Target sequence, ribosomal silencing factor RsfS from Nitrospirota: MLDRNIKNRAVKIAGLAIDRKAGDTIILDLKGLSTIADYFVICSGENPSQIKAIAEAIDEYFSKKKIFPRGKEGLDFARWVLIDYGDIVIHIFDKETRAFYDLEKFWMDAPRIPVEGDS

Starting binder sequence, a 119-residue nanobody (VHH): DVQLVESGGGLVQAGGSLRLSCAASGFTFSRDLMYWGRQAPGKGREWVSGILRIFGAKAYASSVKGRFTISRDNAKNTLYLQMNNLKPEDTALYYCAKKTRDEDLREYWGQGTQVTVSS

The site on RsfS combined a hydrophobic strand surface (Phe40, Trp80, Leu82, Val89), helical aromatics (Phe100, Tyr101, Phe106) and loop residues (Ile36, Trp107) with charges at Glu73, Arg79 and Glu96. The starting nanobody engaged it mainly through CDR2 and CDR3. All structures and all gains, losses and neutral outcomes were computational estimates, not measurements.

Numbering is sequential along each chain and follows no antibody scheme. Below, residues belong to the binder unless assigned to the target. Each round modified the incumbent, the best design up to that point.

## Round 1

The L33Y/I54L variant was predicted to bind less strongly than the starting design. Leu33 in CDR1 had rested against target Phe106, while Ile54 in CDR2 grazed target Glu73 and Leu82. A larger ring or altered branching may have fitted poorly, but no reliable pose was obtained to show this. The starting design was kept.

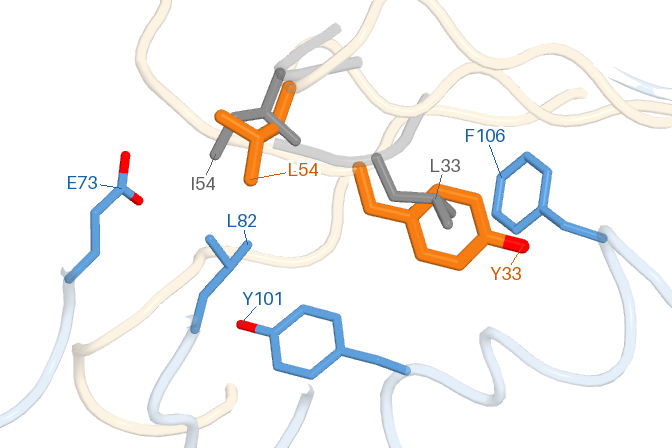
L33Y and I54L, with old side chains in gray, new ones in orange, and target Glu73, Leu82, Tyr101 and Phe106 in blue. The close-ups each come from a single predicted structure, whose polar contacts are dashed; some don't hold up in repeat predictions, and the text doesn't count them.

## Round 2

Carrying R31W and R101M, the modelled complex appeared far more stable than the incumbent. Arg31 (CDR1) and Arg101 (CDR3) had both formed salt bridges with target Glu73. Trp31 found no steady partner, whereas Met101 lay against target Arg79 and Tyr101, keeping the backbone hydrogen bond to the latter but losing arginine's bond to the target Trp80 backbone. Asp32 gained a hydrogen bond to target Tyr101. Uncharged side chains may have been easier to bury beside these aromatics, although neither replacement was isolated. Both were carried forward.

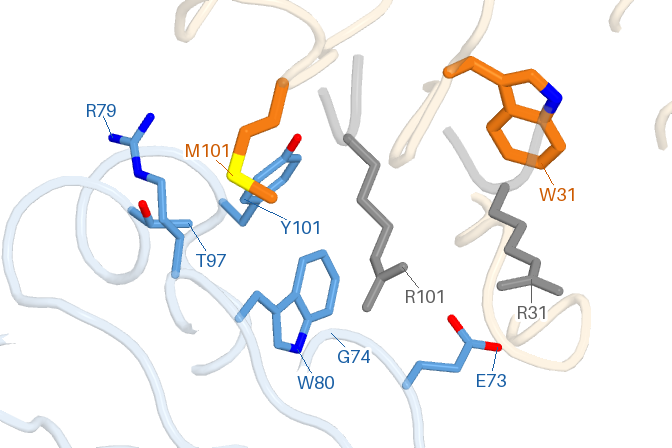
R31W and R101M with target Glu73, Arg79, Trp80 and Tyr101.

## Round 3

Following K58M and M101A, the complex showed impaired predicted binding. Position 58 in CDR2 was peripheral before and after. Ala101 retained its packing and backbone hydrogen bond with target Tyr101 but no longer reached target Arg79, suggesting that methionine's length was useful. The incumbent stood.

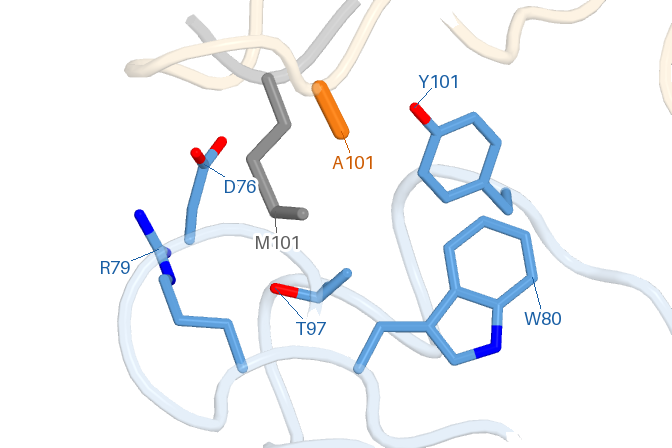
M101A with target Arg79, Trp80 and Tyr101.

## Round 4

For A57G with L105I, computed binding deteriorated sharply relative to the incumbent. Ala57 (CDR2) had nestled against target Ile36 and Trp107, and Leu105 (CDR3) against target Glu96, Thr97 and Phe100. The variant could not be placed with confidence and was discarded. Glycine removes a methyl group and loosens the backbone, while isoleucine moves the branch point; either could have spoiled a close fit.

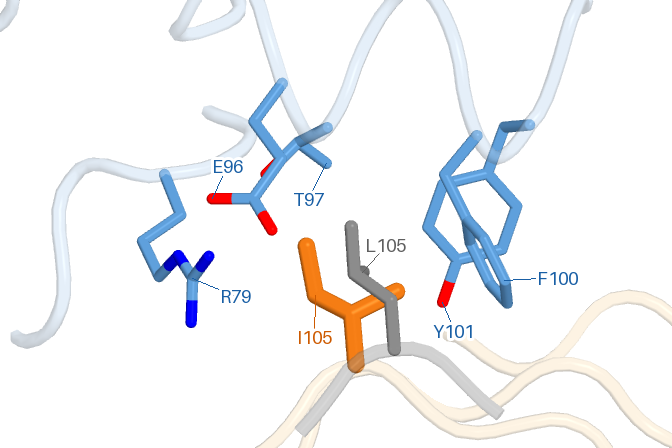
L105I with target Glu96, Thr97 and Phe100.

## Round 5

The predicted affinity of the D32L/L52F variant came out far behind the incumbent's. Asp32 (CDR1) had hydrogen-bonded to target Tyr101, and Leu52 (CDR2) had met target Leu103, Phe106 and Trp107. A leucine side chain cannot make that bond, and phenylalanine may have crowded the aromatics, but the pose was too uncertain to tell. Neither was retained.

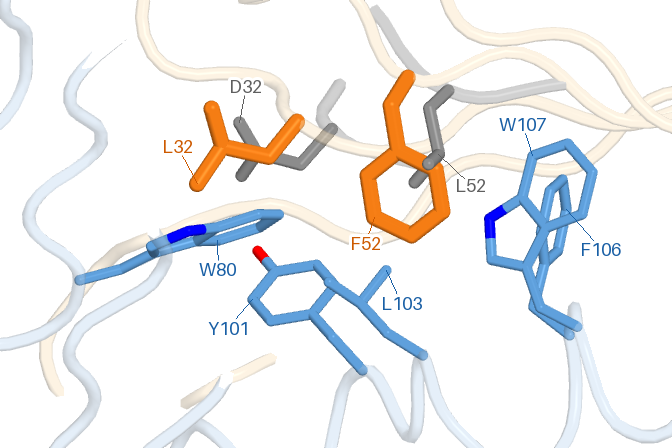
D32L and L52F with target Tyr101, Leu103, Phe106 and Trp107.

## Round 6

The A57K/L105F variant was expected to bind far less strongly and was dropped. No dependable pose emerged. Lysine plausibly brought an unwelcome charge toward target Ile36 and Trp107, while a rigid ring at position 105 may have fitted the target helix less well than leucine.

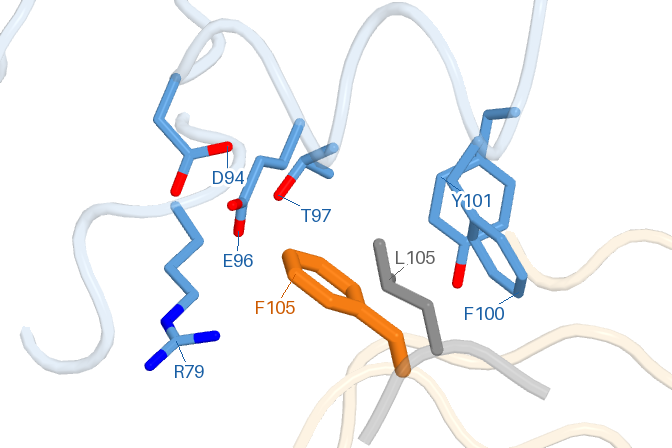
L105F with target Glu96, Thr97 and Phe100.

## Round 7

Carrying A57L and L105W, the modelled complex appeared much less stable than the incumbent. Leu57 reached target Phe40 and Val89 but left target Trp107, and Trp105 added target Arg79 to leucine's partners. The pose shifted, separating Leu52 from target Phe106 and Ile54 from target Trp80 and Leu82. The extra bulk apparently gained local contacts at the expense of the overall fit, and the pair was rejected.

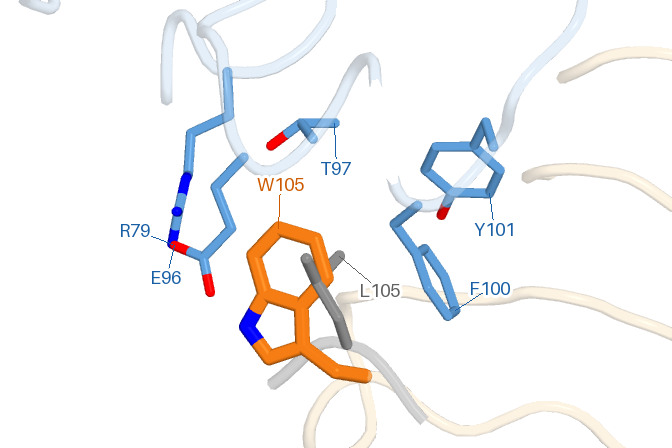
L105W with target Arg79, Glu96, Thr97 and Phe100.

## Round 8

Following F55L and M101R, predicted binding was severely impaired. Leu55 (CDR2) kept phenylalanine's contacts with target Ile36, Leu82 and Val89, but not with target Asp84. Arg101 lay against target Trp80 in place of target Arg79. Elsewhere, Asp32 lost its hydrogen bond to target Tyr101, and Arg53 its salt bridge to target Glu73. The restored charge may have been costly, consistent with round 2, but this variant could not separate the replacements. The incumbent remained.

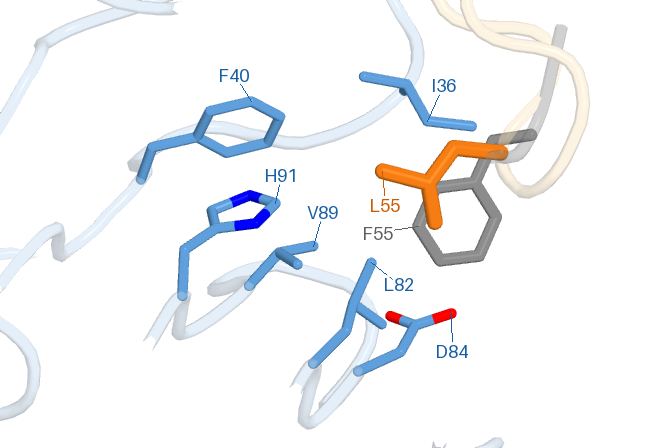
F55L with target Ile36, Leu82, Asp84 and Val89.

## Round 9

For K99E with T100V, both in CDR3, computed binding deteriorated greatly. Lys99 had lain along target Phe100 and Tyr101 and hydrogen-bonded to the former's backbone; Thr100 only brushed them. Glutamate is shorter and cannot donate to a backbone carbonyl, a possible cause of the loss. The variant lacked a credible pose and was set aside.

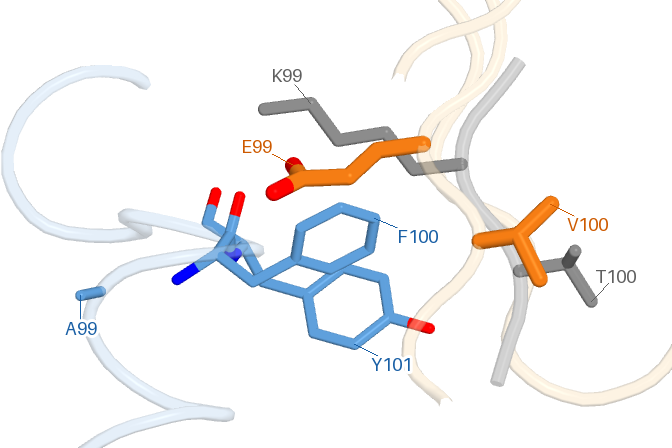
K99E and T100V, laid onto the earlier design's pose, with target Phe100 and Tyr101.

## Round 10

The modelled affinity of the I54V/K99M variant fell far behind that of the incumbent, which was kept. Its placement was unresolved. Valine would shorten the reach of Ile54 toward target Trp80 and Leu82, and methionine would mimic the aliphatic stem of Lys99 without its hydrogen-bonding amine.

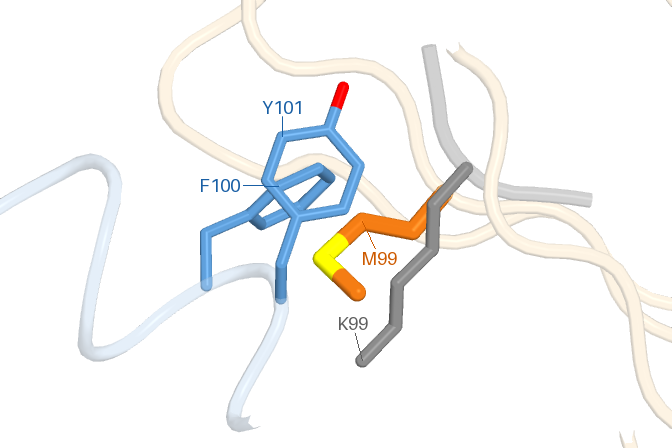
K99M, superposed on the earlier design's pose, with target Phe100 and Tyr101.

## Round 11

The I51V/L105P variant was predicted to bind much less strongly and was not adopted. Position 51 in CDR2 stayed in marginal contact with target Phe106. Pro105 still met target Phe100 but lost target Glu96 and Thr97, and Glu107 also parted from target Phe100. Proline probably covered less of the helix and may have distorted CDR3.

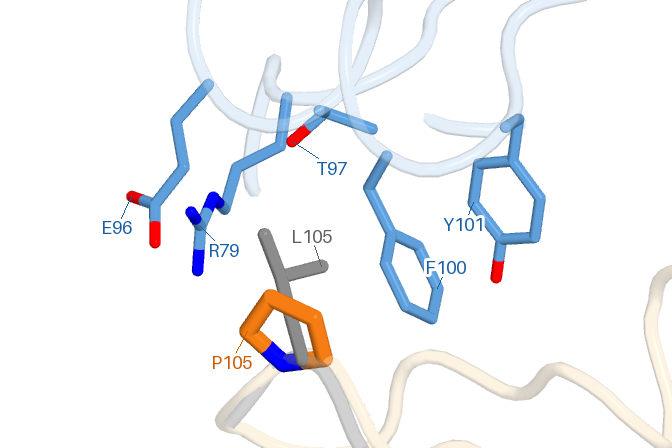
L105P with target Glu96, Thr97 and Phe100.

## Round 12

Carrying T100W and E107Y, the computed complex appeared far less stable, leaving the incumbent in place. Thr100 had hardly engaged the target, while Glu107, also in CDR3, had leaned on target Phe100. The added aromatics may have overfilled the space around the loop, although no trustworthy pose was available.

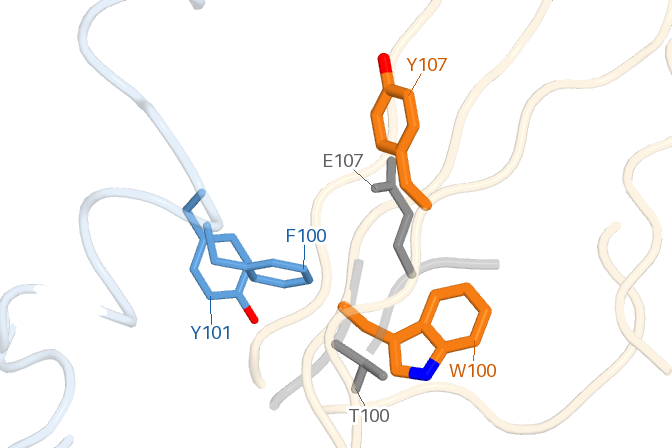
T100W and E107Y with target Phe100 and Tyr101.

## Round 13

Following I54A and L105M, the complex showed greatly impaired predicted binding. Met105 preserved leucine's partners, but Ala54 lost target Trp80 and Leu82. Trp31 gained contact with target Glu73 and Trp80, while Asp32 left target Tyr101. Lost hydrophobic packing at position 54 was a plausible but unisolated cause. Both replacements were dropped.

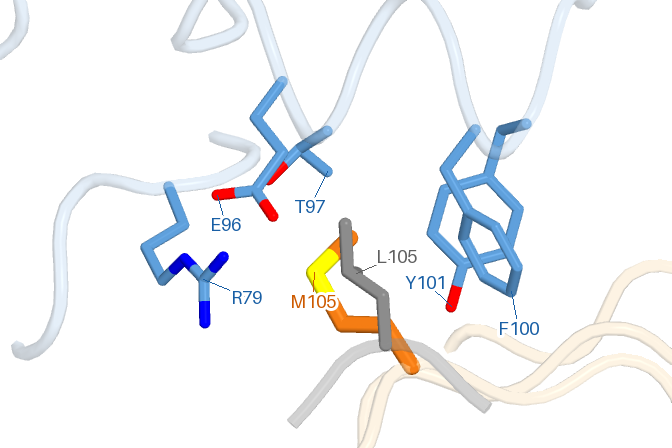
L105M with target Glu96, Thr97 and Phe100.

## Round 14

For I51T with F55L, computed binding improved greatly relative to the incumbent. Thr51, like isoleucine, only skimmed target Phe106. Leu55 exchanged target Asp84 for target Phe40 while keeping target Ile36, Leu82 and Val89, making its partners wholly hydrophobic. Trp31 settled onto target Glu73, Gly74 and Trp80. Better packing on the strands apparently outweighed the lost hydrogen bond between Asp32 and target Tyr101. This variant became the incumbent.

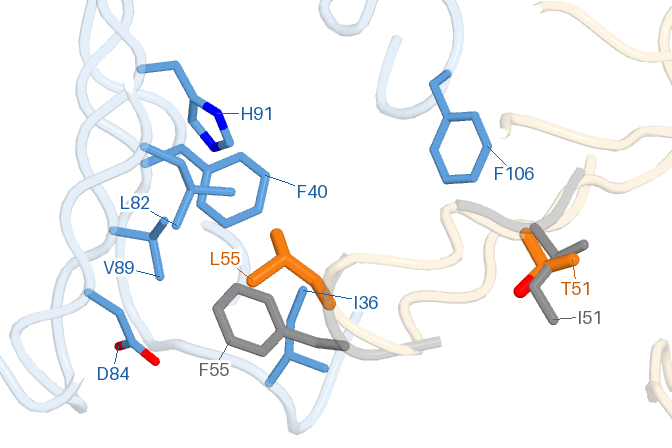
I51T and F55L with target Ile36, Phe40, Leu82, Val89 and Phe106.

## Round 15

The predicted affinity of the M34E/T51I variant came out about even with the incumbent's. Position 34 in CDR1 made no steady contact in either form, and position 51 remained marginal. Tolerance of the reversion suggested that F55L had driven the gain in round 14, and hence that M101R had been the liability in round 8. The incumbent was retained.

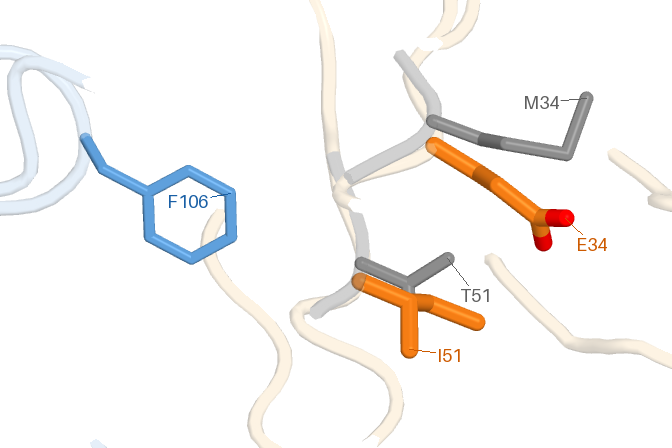
M34E and T51I with target Phe106.

## Round 16

The G50V/K99W variant was expected to bind far less strongly and was rejected. Gly50 in CDR2 had just reached target Phe106, and valine may have lacked room there. Tryptophan at position 99 was unlikely to reproduce lysine's bond to the target Phe100 backbone. No convincing pose was found to test either explanation.

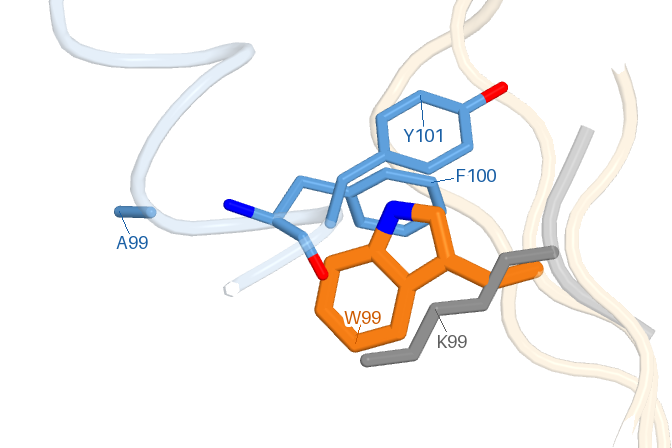
K99W, laid onto the earlier design's pose, with target Phe100 and Tyr101.

## Round 17

Carrying K99L and R106M, the modelled complex appeared much less stable than the incumbent, which stood. The binding geometry was uncertain. Arg106 in CDR3 had scarcely met target Phe100, so loss of the Lys99 amine seemed the likelier cause, in keeping with the earlier replacements there.

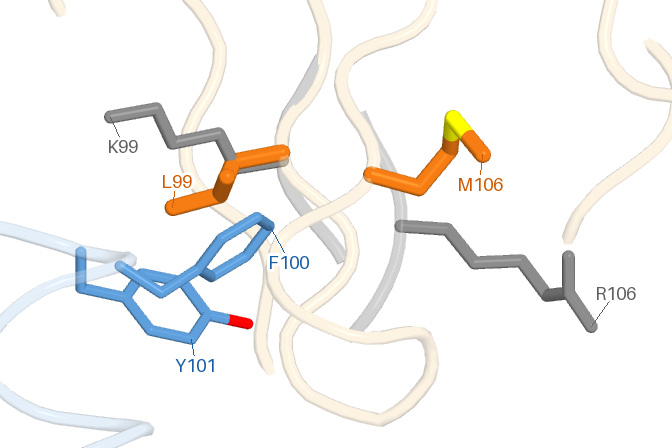
K99L and R106M, superposed on the earlier design's pose, with target Phe100 and Tyr101.

## Round 18

Following I54L and L105Q, predicted binding was heavily impaired. Ile54 had rested on target Glu73 and Leu82, and Leu105 on the helix bearing target Phe100. Altered branching at the first position or a polar amide at the second could have weakened packing, but the variant had no well-defined pose. It was discarded.

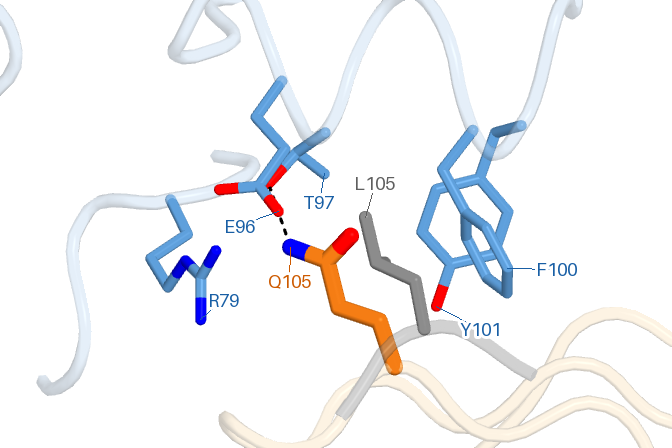
L105Q with target Glu96, Thr97 and Phe100.

## Round 19

For W31G with A57S, computed binding deteriorated steeply, and neither replacement was kept. Trp31 had spanned target Glu73, Gly74, Trp80 and Leu82, a surface glycine could not cover. Serine would introduce a hydroxyl beside the hydrophobic target Ile36 and Trp107. Either could have contributed, and the variant could not be reliably positioned.

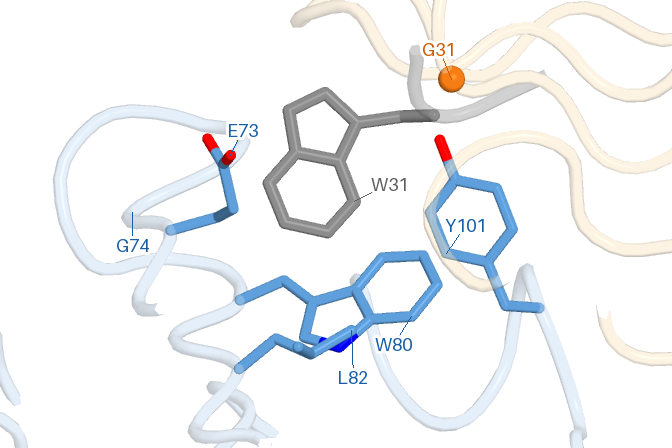
W31G with target Glu73, Gly74, Trp80 and Leu82.

## Final design

The best design came from round 14. It carried R31W, I51T, F55L and R101M and was predicted to bind far more strongly than the start, with a confidently modelled interface.

Final sequence: DVQLVESGGGLVQAGGSLRLSCAASGFTFSWDLMYWGRQAPGKGREWVSGTLRILGAKAYASSVKGRFTISRDNAKNTLYLQMNNLKPEDTALYYCAKKTMDEDLREYWGQGTQVTVSS

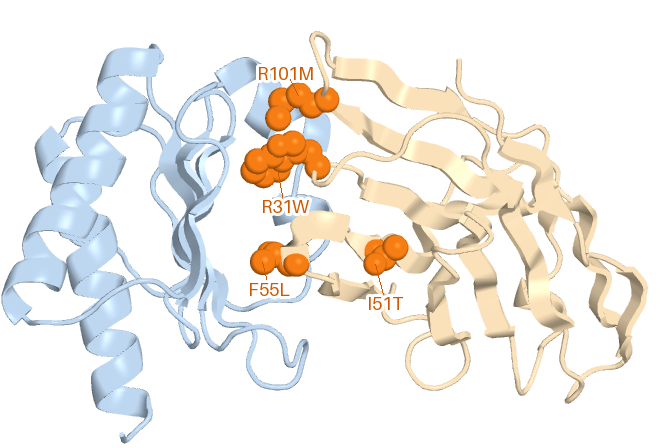
The whole final complex, with the target in pale blue, the binder in pale orange and side chains that differ from the start as orange spheres.

## What the predictions favored

On the target's strands, the predictions favored hydrophobic side chains of well-matched shape: a broad aromatic at position 31 over target Trp80, isoleucine at 54 against target Leu82, and leucine at 55 among target Ile36, Phe40, Leu82 and Val89. Small Ala57 and Ala59 lay against target Trp107, while Leu33 and framework Trp47 met target Phe106.

Around target Phe100 and Tyr101, they favored lysine at 99, offering both an aliphatic stem and a hydrogen-bond donor, a long uncharged methionine at 101, and leucine at 105. Peripheral positions 34 and 51 seemed more tolerant.

Because replacements came in pairs, these individual preferences remained inferences. With that caveat, the predictions argued against keeping arginines at 31 and 101 for their salt bridges to target Glu73, removing the Lys99 amine, shortening Ile54, or changing the size, shape or polarity of Ala57 and Leu105.